Researcher: The site on this YbaB/EbfC family DNA-binding protein from Catellatospora mixes arginine-rich helices, hydrophobic patches and an exposed strand edge. A binder has to accommodate the charges, cover the nonpolar surface and satisfy backbone hydrogen bonds, all with one small fold.

The target is: MGLGDQLDEMRVSARSPNGEIWAELTGRRALRLEFMPGYYDRTSENALEGQLAALCRLLWVARTREAEALVSASGGETLTPARVQDPAGQAYFQGLAAIEARGGSADGSVSVVATHGMREWQVRISDGTLRRCNEAEFAARAAEAADSVVRDQLDRVRRLRVEVYRPELLNSPG

The starting minibinder, of 63 residues, is: SIFEQPLIFYAEHGKASPEDKELAEKLKKSKDPKEKDELSKQLFILADMREDFSDNFGVVPKK

A model of the two together, with the target as the first chain:
């Protein structure tokens, strides 16, 4: 199994600070949530926003560590800003730090913003969502939002890569 | 070059096609800066279409 397949298939998990939510991230953007029995019925949109934001941070840190370990096992190493002296590389890392990734569920009930290289997270859940969605439906909305925000991040990184290293590709046909 | 090394690493370790790998081999062997620029451009275009390239960009071989 090559590195690309390993990165697609790796799994990391974390538990929310209050202990009531377990989450698993497969690959880059496949989120699965599980709630402790009875918690979904006891919580509020506002309380979940805080717990999910913290959980996203924990998951992304765990993913980053595992991805770096897989890269290292394959004979590579991830460059850091401190190791890059050329102007293009500096522009690239500065651009990465400035990305504001946005995503949400298809129905708009869950929205997410990730900043500072996916280290800072904000989660918003529309009023009334927990009454409208049962536990499984809400977990599905959260998974949609996670997929959406990571897709946005990857898309913004791709555009940044082109802008810095191959800006001539931006000229076609337009 | 920091740009060339990630492209070659991706071709060797990522979910690269046989075409990507061929371009990477030519890129590694080339001594002509103009040819290297064209080969890296072609390889970039093909690699940039793949989602896993984002995990590999900024990754270089260990010393």
């Amino acid at each position: 199994m090559g590195l690309g397949d390993q990165l697609d298939e790796m799994r990391v998990s974390a538990r929310s600070p209050n202990g009531e939510i377990w989450a698993e991230l497969t690959g880059r953007r496949a989120l699965r949530l599980e709630f402790m029995p009875g918690y979904y019925d006891r919580t509020s949109e506002n309380a979940l926003e805080g717990q999910l934001a913290a959980l996203c941070r924990l998951l992304w840190v765990a993913r980053t560590r595992e991805a770096e370990a897989l890269v290292s096992a394959s004979g590579g190493e991830t460059l850091t800003p401190a190791r890059v002296q050329d102007p293009a590389g500096q522009a690239y890392f500065q651009g990465l730090a400035a990305i504001e990734a946005r995503g949400g569920s298809a129905d708009g009930s869950v929205s997410v913003v990730a900043t500072h290289g996916m280290r800072e997270w904000q989660v918003r859940i529309s009023d009334g969502t927990l009454r409208r969605c049962n536990e499984a439906e809400f977990a599905a909305r959260a998974a949609e939002a996670a997929d959406s925000v990571v897709r946005d991040q990857l898309d913004r990184v791709r555009r940044l890569r082109v802008e810095v290293y191959r800006p001539e590709l931006l000229n076609s046909p337009g | 070059s920091i740009f060339e090394q990630p492209l070659i690493f991706y071709a060797e370790h990522g979910k690269a096609s046989p075409e990507d790998k061929e371009l990477a081999e030519k890129l590694k062997k080339s001594k002509d800066p103009k040819e290297k620029d064209e080969l890296s451009k072609q390889l970039f275009i093909l690699a940039d279409m793949r989602e896993d390239f984002s995990d590999n960009f900024g990754v270089v071989p260990k010393k």

Modeller: All structures and binding effects here are computed, and none is measured. Each design is compared with the working design, the best one so far, and substitutions always refer to the binder.

Researcher: What does Phe9His do in the first helix?

Modeller: It causes a large predicted loss. Phe9 lies against the target's Leu3 and Gly76, and histidine trades those contacts for a hydrogen bond to target Ser74. The smaller, more polar ring probably covers this patch less well. Phe9 stays.

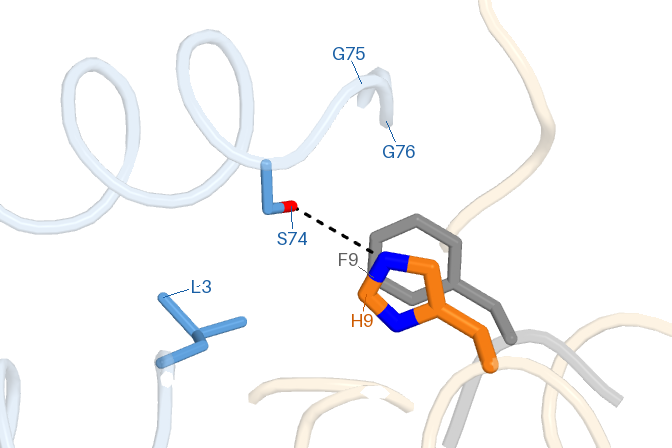
Phe9His near target Leu3, Ser74, Gly75 and Gly76, with the old side chain in gray, the new one in orange and target residues in blue. In every panel, a dashed line is a polar contact in that particular model; only those that persist from model to model count as bonds in the text.

Researcher: How about Phe44Arg in the third helix with Asp55Asn in the fourth?

Modeller: Predicted affinity falls sharply, so neither is kept. Phe44 nestles among the target's Arg161, Val162, Arg166 and Leu169, while Asp55 forms salt bridges with target Arg28 and Arg63. The new complex cannot be placed reliably, so its contacts are unknown. Adding positive charge and removing negative charge near arginines could both hurt, but their effects cannot be separated.

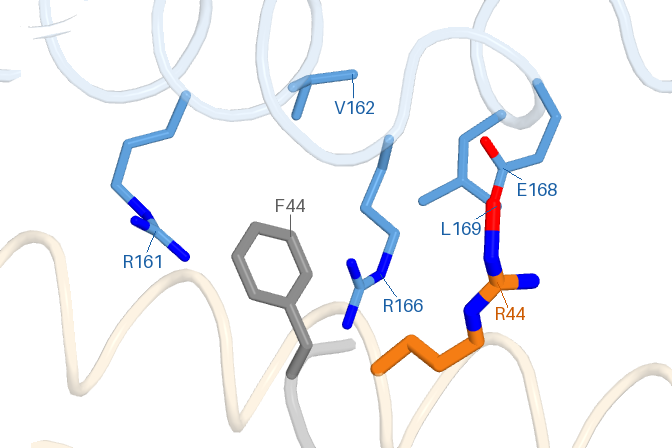
Phe44Arg with target Arg161, Val162, Arg166, Glu168 and Leu169.

Researcher: And Ile45Trp in the third helix, with Gly58Val in the loop before the strand?

Modeller: The pair gives a predicted loss and is dropped. Ile45 rests on target Leu169, which tryptophan only grazes. Val58 keeps glycine's backbone hydrogen bond to target Leu79 and adds packing against Leu79, Tyr92 and Phe93. Elsewhere, binder Asp37 and Ser40 lose their bonds to target Arg166, while Ser40 and Phe44 reach target Tyr165. The added bulk may shift the third helix, though either substitution could be responsible.

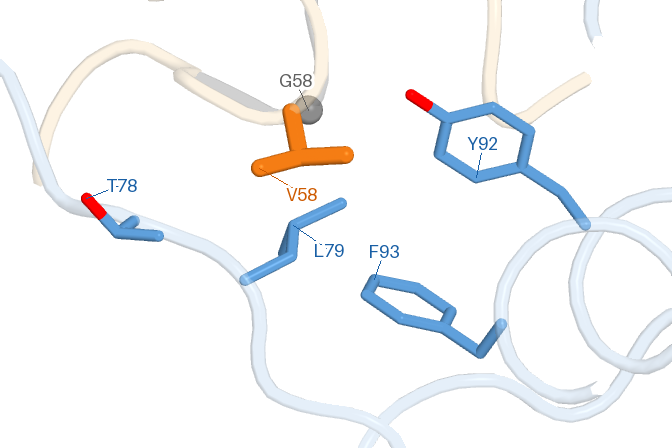
Gly58Val with target Thr78, Leu79, Tyr92 and Phe93.

Researcher: What about Lys15Val in the loop after the first helix, and Val60Ile in the strand?

Modeller: Together they bring a large predicted loss, and both are discarded. Val15 still touches the target but cannot make lysine's salt bridges to its Asp5 and Asp8, and binder His13 loses contact with target Leu3. Ile60, like valine, bonds to the backbone of target Glu77 and leans on Leu79. The missing charge is the likelier cause, although it is not tested alone.

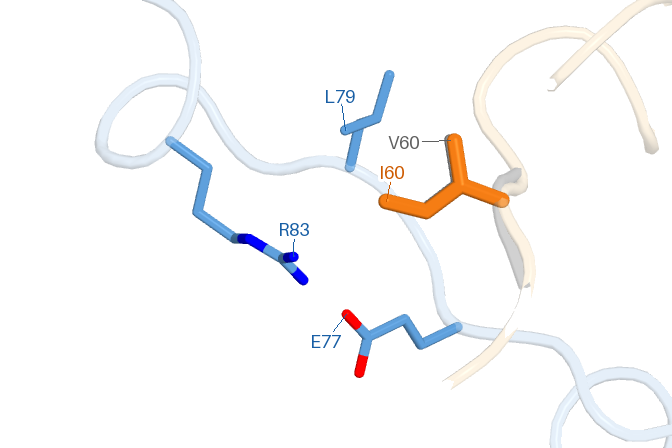
Val60Ile with target Glu77, Leu79 and Arg83.

Researcher: What happens with Asp48Glu, in the third helix?

Modeller: Predicted affinity is essentially unchanged, so Asp48 remains. Aspartate forms salt bridges with the target's Arg158 and Arg161. The longer glutamate keeps the bridge to Arg161 and the backbone hydrogen bond to Arg158, and lies against both. Losing the Arg158 bridge seems to cost little here.

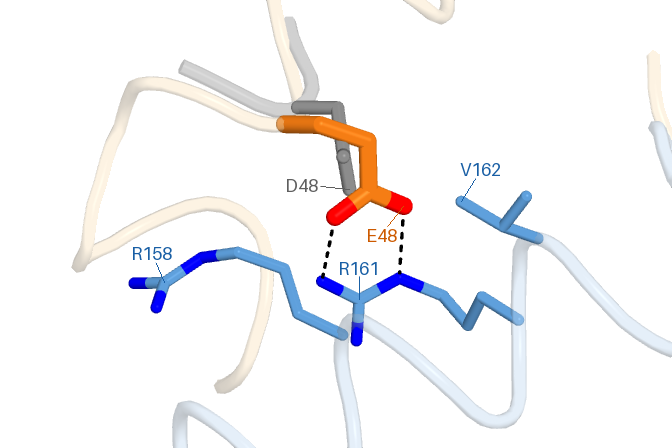
Asp48Glu with target Arg158, Arg161 and Val162.

Researcher: And Phe53Val in the fourth helix?

Modeller: There is no appreciable predicted change, and it is not adopted. Valine touches target Arg161 as phenylalanine does, which suggests that this contact needs no aromatic ring. Binder Asp48 loses its backbone hydrogen bond to target Arg158, and binder Ile2 reaches target Asp86.

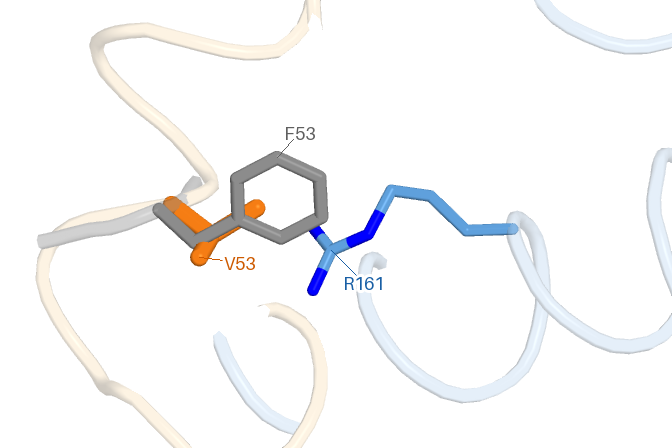
Phe53Val with target Arg161.

Researcher: How does Phe9Trp fare with Ser40Gly, in the third helix?

Modeller: Predicted affinity holds level, leaving the working design as it is. Tryptophan retains the contacts with target Leu3 and Gly76 and extends over Ser74 and Gly75. Glycine gives up serine's hydrogen bond to target Arg166. Both may be harmless, or a gain from one may offset a loss from the other.

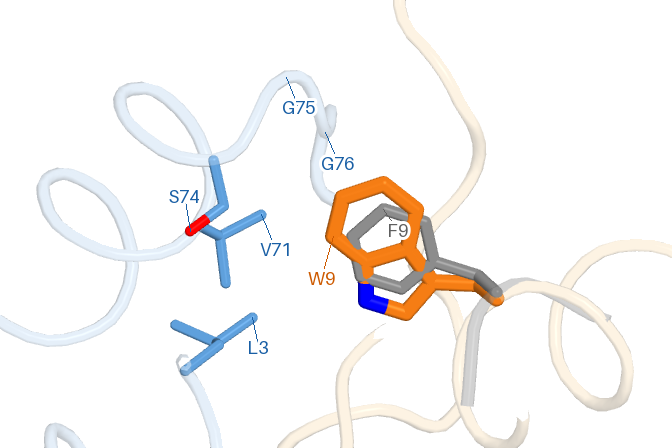
Phe9Trp with target Leu3, Val71, Ser74, Gly75 and Gly76.

Researcher: What does Asp48Asn do?

Modeller: It yields a predicted gain and enters the working design. The salt bridges to the target's Arg158 and Arg161 give way to hydrogen bonds with the Arg158 backbone and with Arg161. Unlike aspartate or glutamate, the neutral amide can donate hydrogen bonds as well as accept them, and it costs less to strip of water. That may explain its advantage even beside arginines.

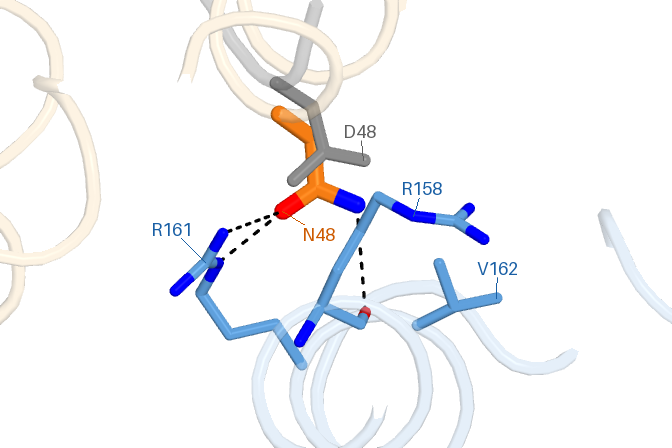
Asp48Asn with target Arg158, Arg161 and Val162.

Researcher: What about Asn56Leu in the fourth helix, with Pro61Ala in the strand?

Modeller: Predicted affinity rises, and both are carried forward. Asn56 hardly reaches target Leu3, whereas leucine settles against Leu3 and Leu7, and binder Asp52 now meets target Gly4. Position 61 only brushes the target's Gly75 and Gly76, before and after. Covering those leucines is a plausible source of the gain, but a contribution from alanine cannot be excluded.

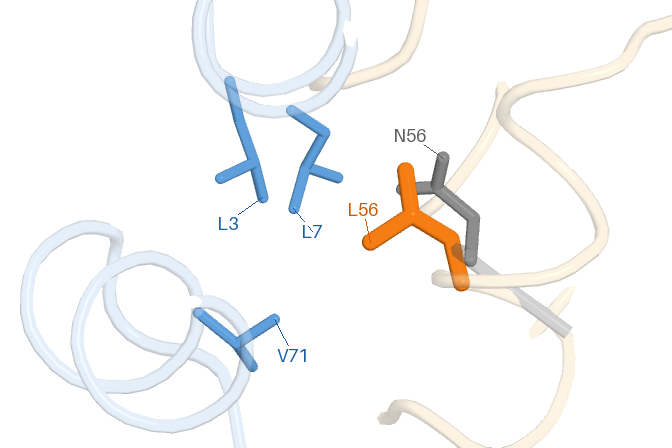
Asn56Leu with target Leu3, Leu7 and Val71.

Researcher: And Ser40Thr?

Modeller: The prediction is about the same, so serine stays. Threonine has a hydroxyl too, yet it loses the hydrogen bond to target Arg166 and only skims that residue. As the design containing Gly40 also suggests, this bond appears dispensable.

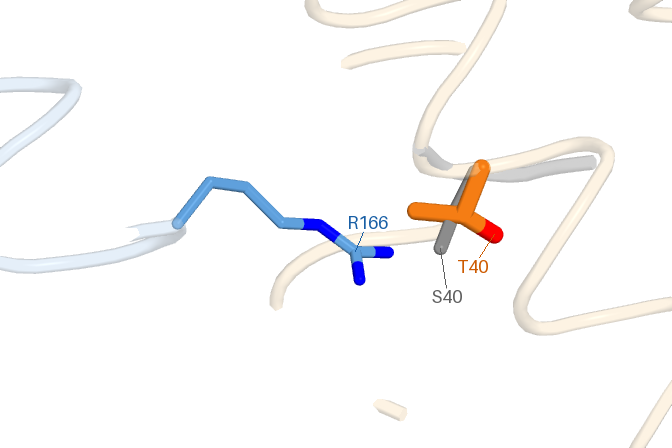
Ser40Thr with target Arg166.

Researcher: What comes of Glu51Asp, in the fourth helix?

Modeller: Predicted affinity scarcely moves, and Glu51 is retained. Glutamate forms salt bridges with the target's Arg28 and Arg29 and lies against Leu154. The shorter aspartate pairs with Arg29 and Arg158 instead, while binder Phe3 gains contact with target Arg166. This arginine cluster seems to offer partners to an acid of either length.

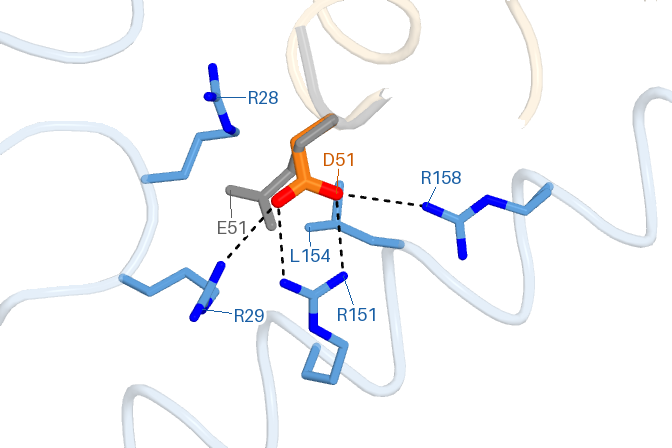
Glu51Asp with target Arg28, Arg29, Arg151, Leu154 and Arg158.

Researcher: And Glu51Arg together with Phe53Tyr?

Modeller: The result is a large predicted loss, so both are set aside. Arg51 forfeits the salt bridges and puts a positive charge close to target Arg29. Tyr53 keeps phenylalanine's contact with target Arg161, while binder Asp52 loses touch with target Gly4. Charge repulsion is the natural suspect, though the tyrosine's effect is not isolated.

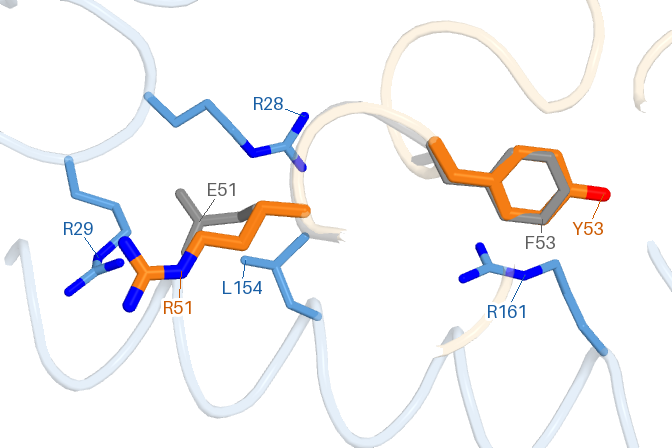
Glu51Arg and Phe53Tyr with target Arg28, Arg29, Leu154 and Arg161.

Researcher: How about Phe9Gly with Phe57Ile, in the loop after the fourth helix?

Modeller: Predicted affinity drops steeply, and both phenylalanines stay. Gly9 makes no lasting contact with the target. Ile57 still meets the target's Tyr92 and Arg161 but no longer reaches Tyr165. Binder Val59 also loses target Gly76, and binder Lys62 its hydrogen bond to the backbone of target Ser72. Removing the rings probably loosens packing across the site, with each one's share unknown.

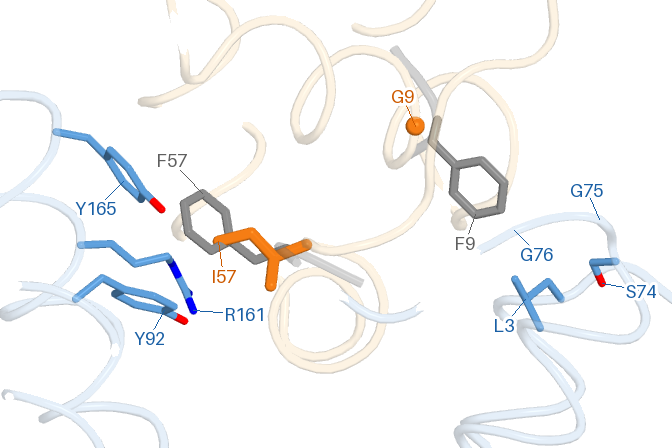
Phe9Gly and Phe57Ile with target Leu3, Ser74, Gly75, Gly76, Tyr92, Arg161 and Tyr165.

Researcher: What does Phe9Tyr do?

Modeller: It is neutral in the prediction and is not taken up. Tyrosine loses target Leu3 but still covers Gly76, and it hydrogen-bonds to the backbone of Ser74 and Gly76. Binder Ser40 loses its bond to target Arg166. Phenylalanine, tyrosine and tryptophan all lie over Gly76, while histidine and glycine do not, so a large ring on that flat surface may be what matters.

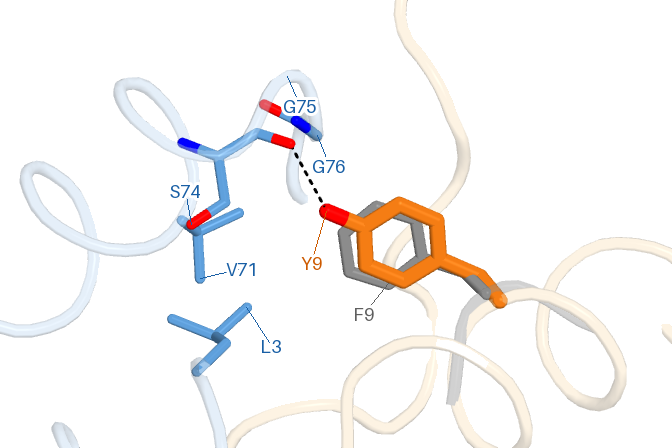
Phe9Tyr with target Leu3, Val71, Ser74, Gly75 and Gly76.

Researcher: And Phe44Tyr?

Modeller: That is a predicted loss, so Phe44 remains. Tyrosine keeps the packing against the target's Arg161, Val162, Arg166 and Leu169, and adds a hydrogen bond to the Val162 backbone. However, binder Asn48 loses its bond to the backbone of target Arg158. The hydroxyl may be costly to bury, or it may nudge the helix enough to disturb Asn48.

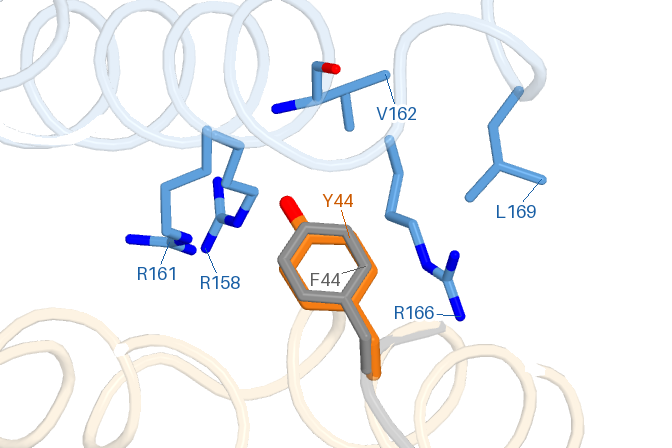
Phe44Tyr with target Arg158, Arg161, Val162, Arg166 and Leu169.

Researcher: What about Ile2Arg, at the start of the first helix?

Modeller: No real change is predicted, and isoleucine stays. In the working design Ile2 touches target Tyr165, whereas arginine finds no stable partner. Binder Ser40 again loses its bond to target Arg166. These peripheral contacts appear to contribute little.

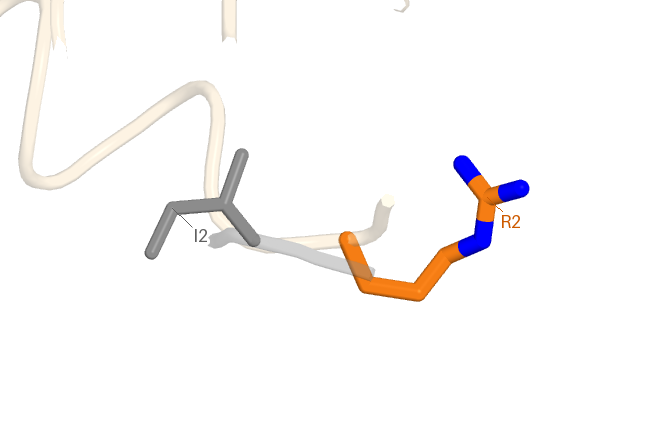
Ile2Arg, with the old binder laid onto the new pose and no target residue close enough to be drawn.

Researcher: And Pro6Met, in the same helix?

Modeller: Predicted affinity rises, and methionine joins the working design. Pro6 has no consistent target contact, Met6 only brushes target Leu79, and the bond from binder Ser40 to target Arg166 disappears. The contacts do not explain the gain. Replacing proline restores a backbone NH and might steady the helix, but that is conjecture.

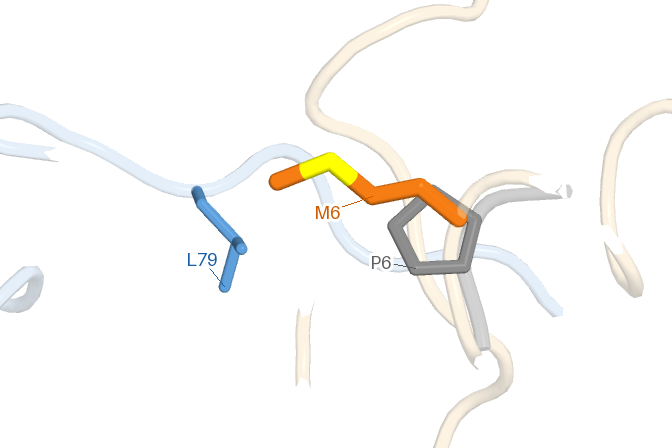
Pro6Met with target Leu79.

Researcher: Which design comes out best overall?

Modeller: The one carrying Pro6Met, Asp48Asn, Asn56Leu and Pro61Ala. It shows a large predicted gain over the start, and its interface is modelled with confidence.

Its sequence is: SIFEQMLIFYAEHGKASPEDKELAEKLKKSKDPKEKDELSKQLFILANMREDFSDLFGVVAKK

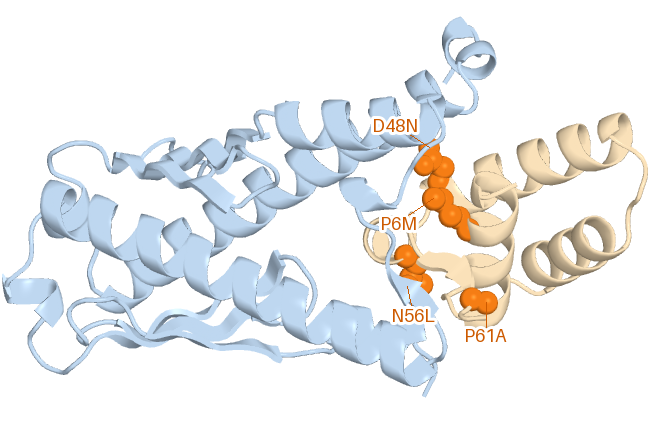
The whole final complex, with the target in pale blue, the binder in pale orange and the side chains that differ from the start as orange spheres.

Researcher: So what does this target want from a binder?

Modeller: The predictions favor a large aromatic at binder position 9 over target Gly76, phenylalanine at 44 beside target Val162 and Leu169, and neutral asparagine at 48 by target Arg158 and Arg161. They also favor methionine over proline at 6, and leucine at 56 against target Leu3 and Leu7, together with alanine at 61.

Either acid suits binder position 51, facing the target's arginines. Binder Lys15 by target Asp5 and Asp8, binder Asp55 by target Arg28 and Arg63, and binder Phe57 by target Tyr92 and Tyr165 look worth keeping, though each is changed only in a pair. Binder Gly58, Val60 and Lys62 hold the target's strand edge through backbone hydrogen bonds, while positions 2, 40 and 53 seem more forgiving.

The predictions argue against small residues at 9, a hydroxyl on the ring at 44 and added bulk at 45 and 58 together. Designs that put arginine at 44 or 51, among the target's own arginines, also fare poorly.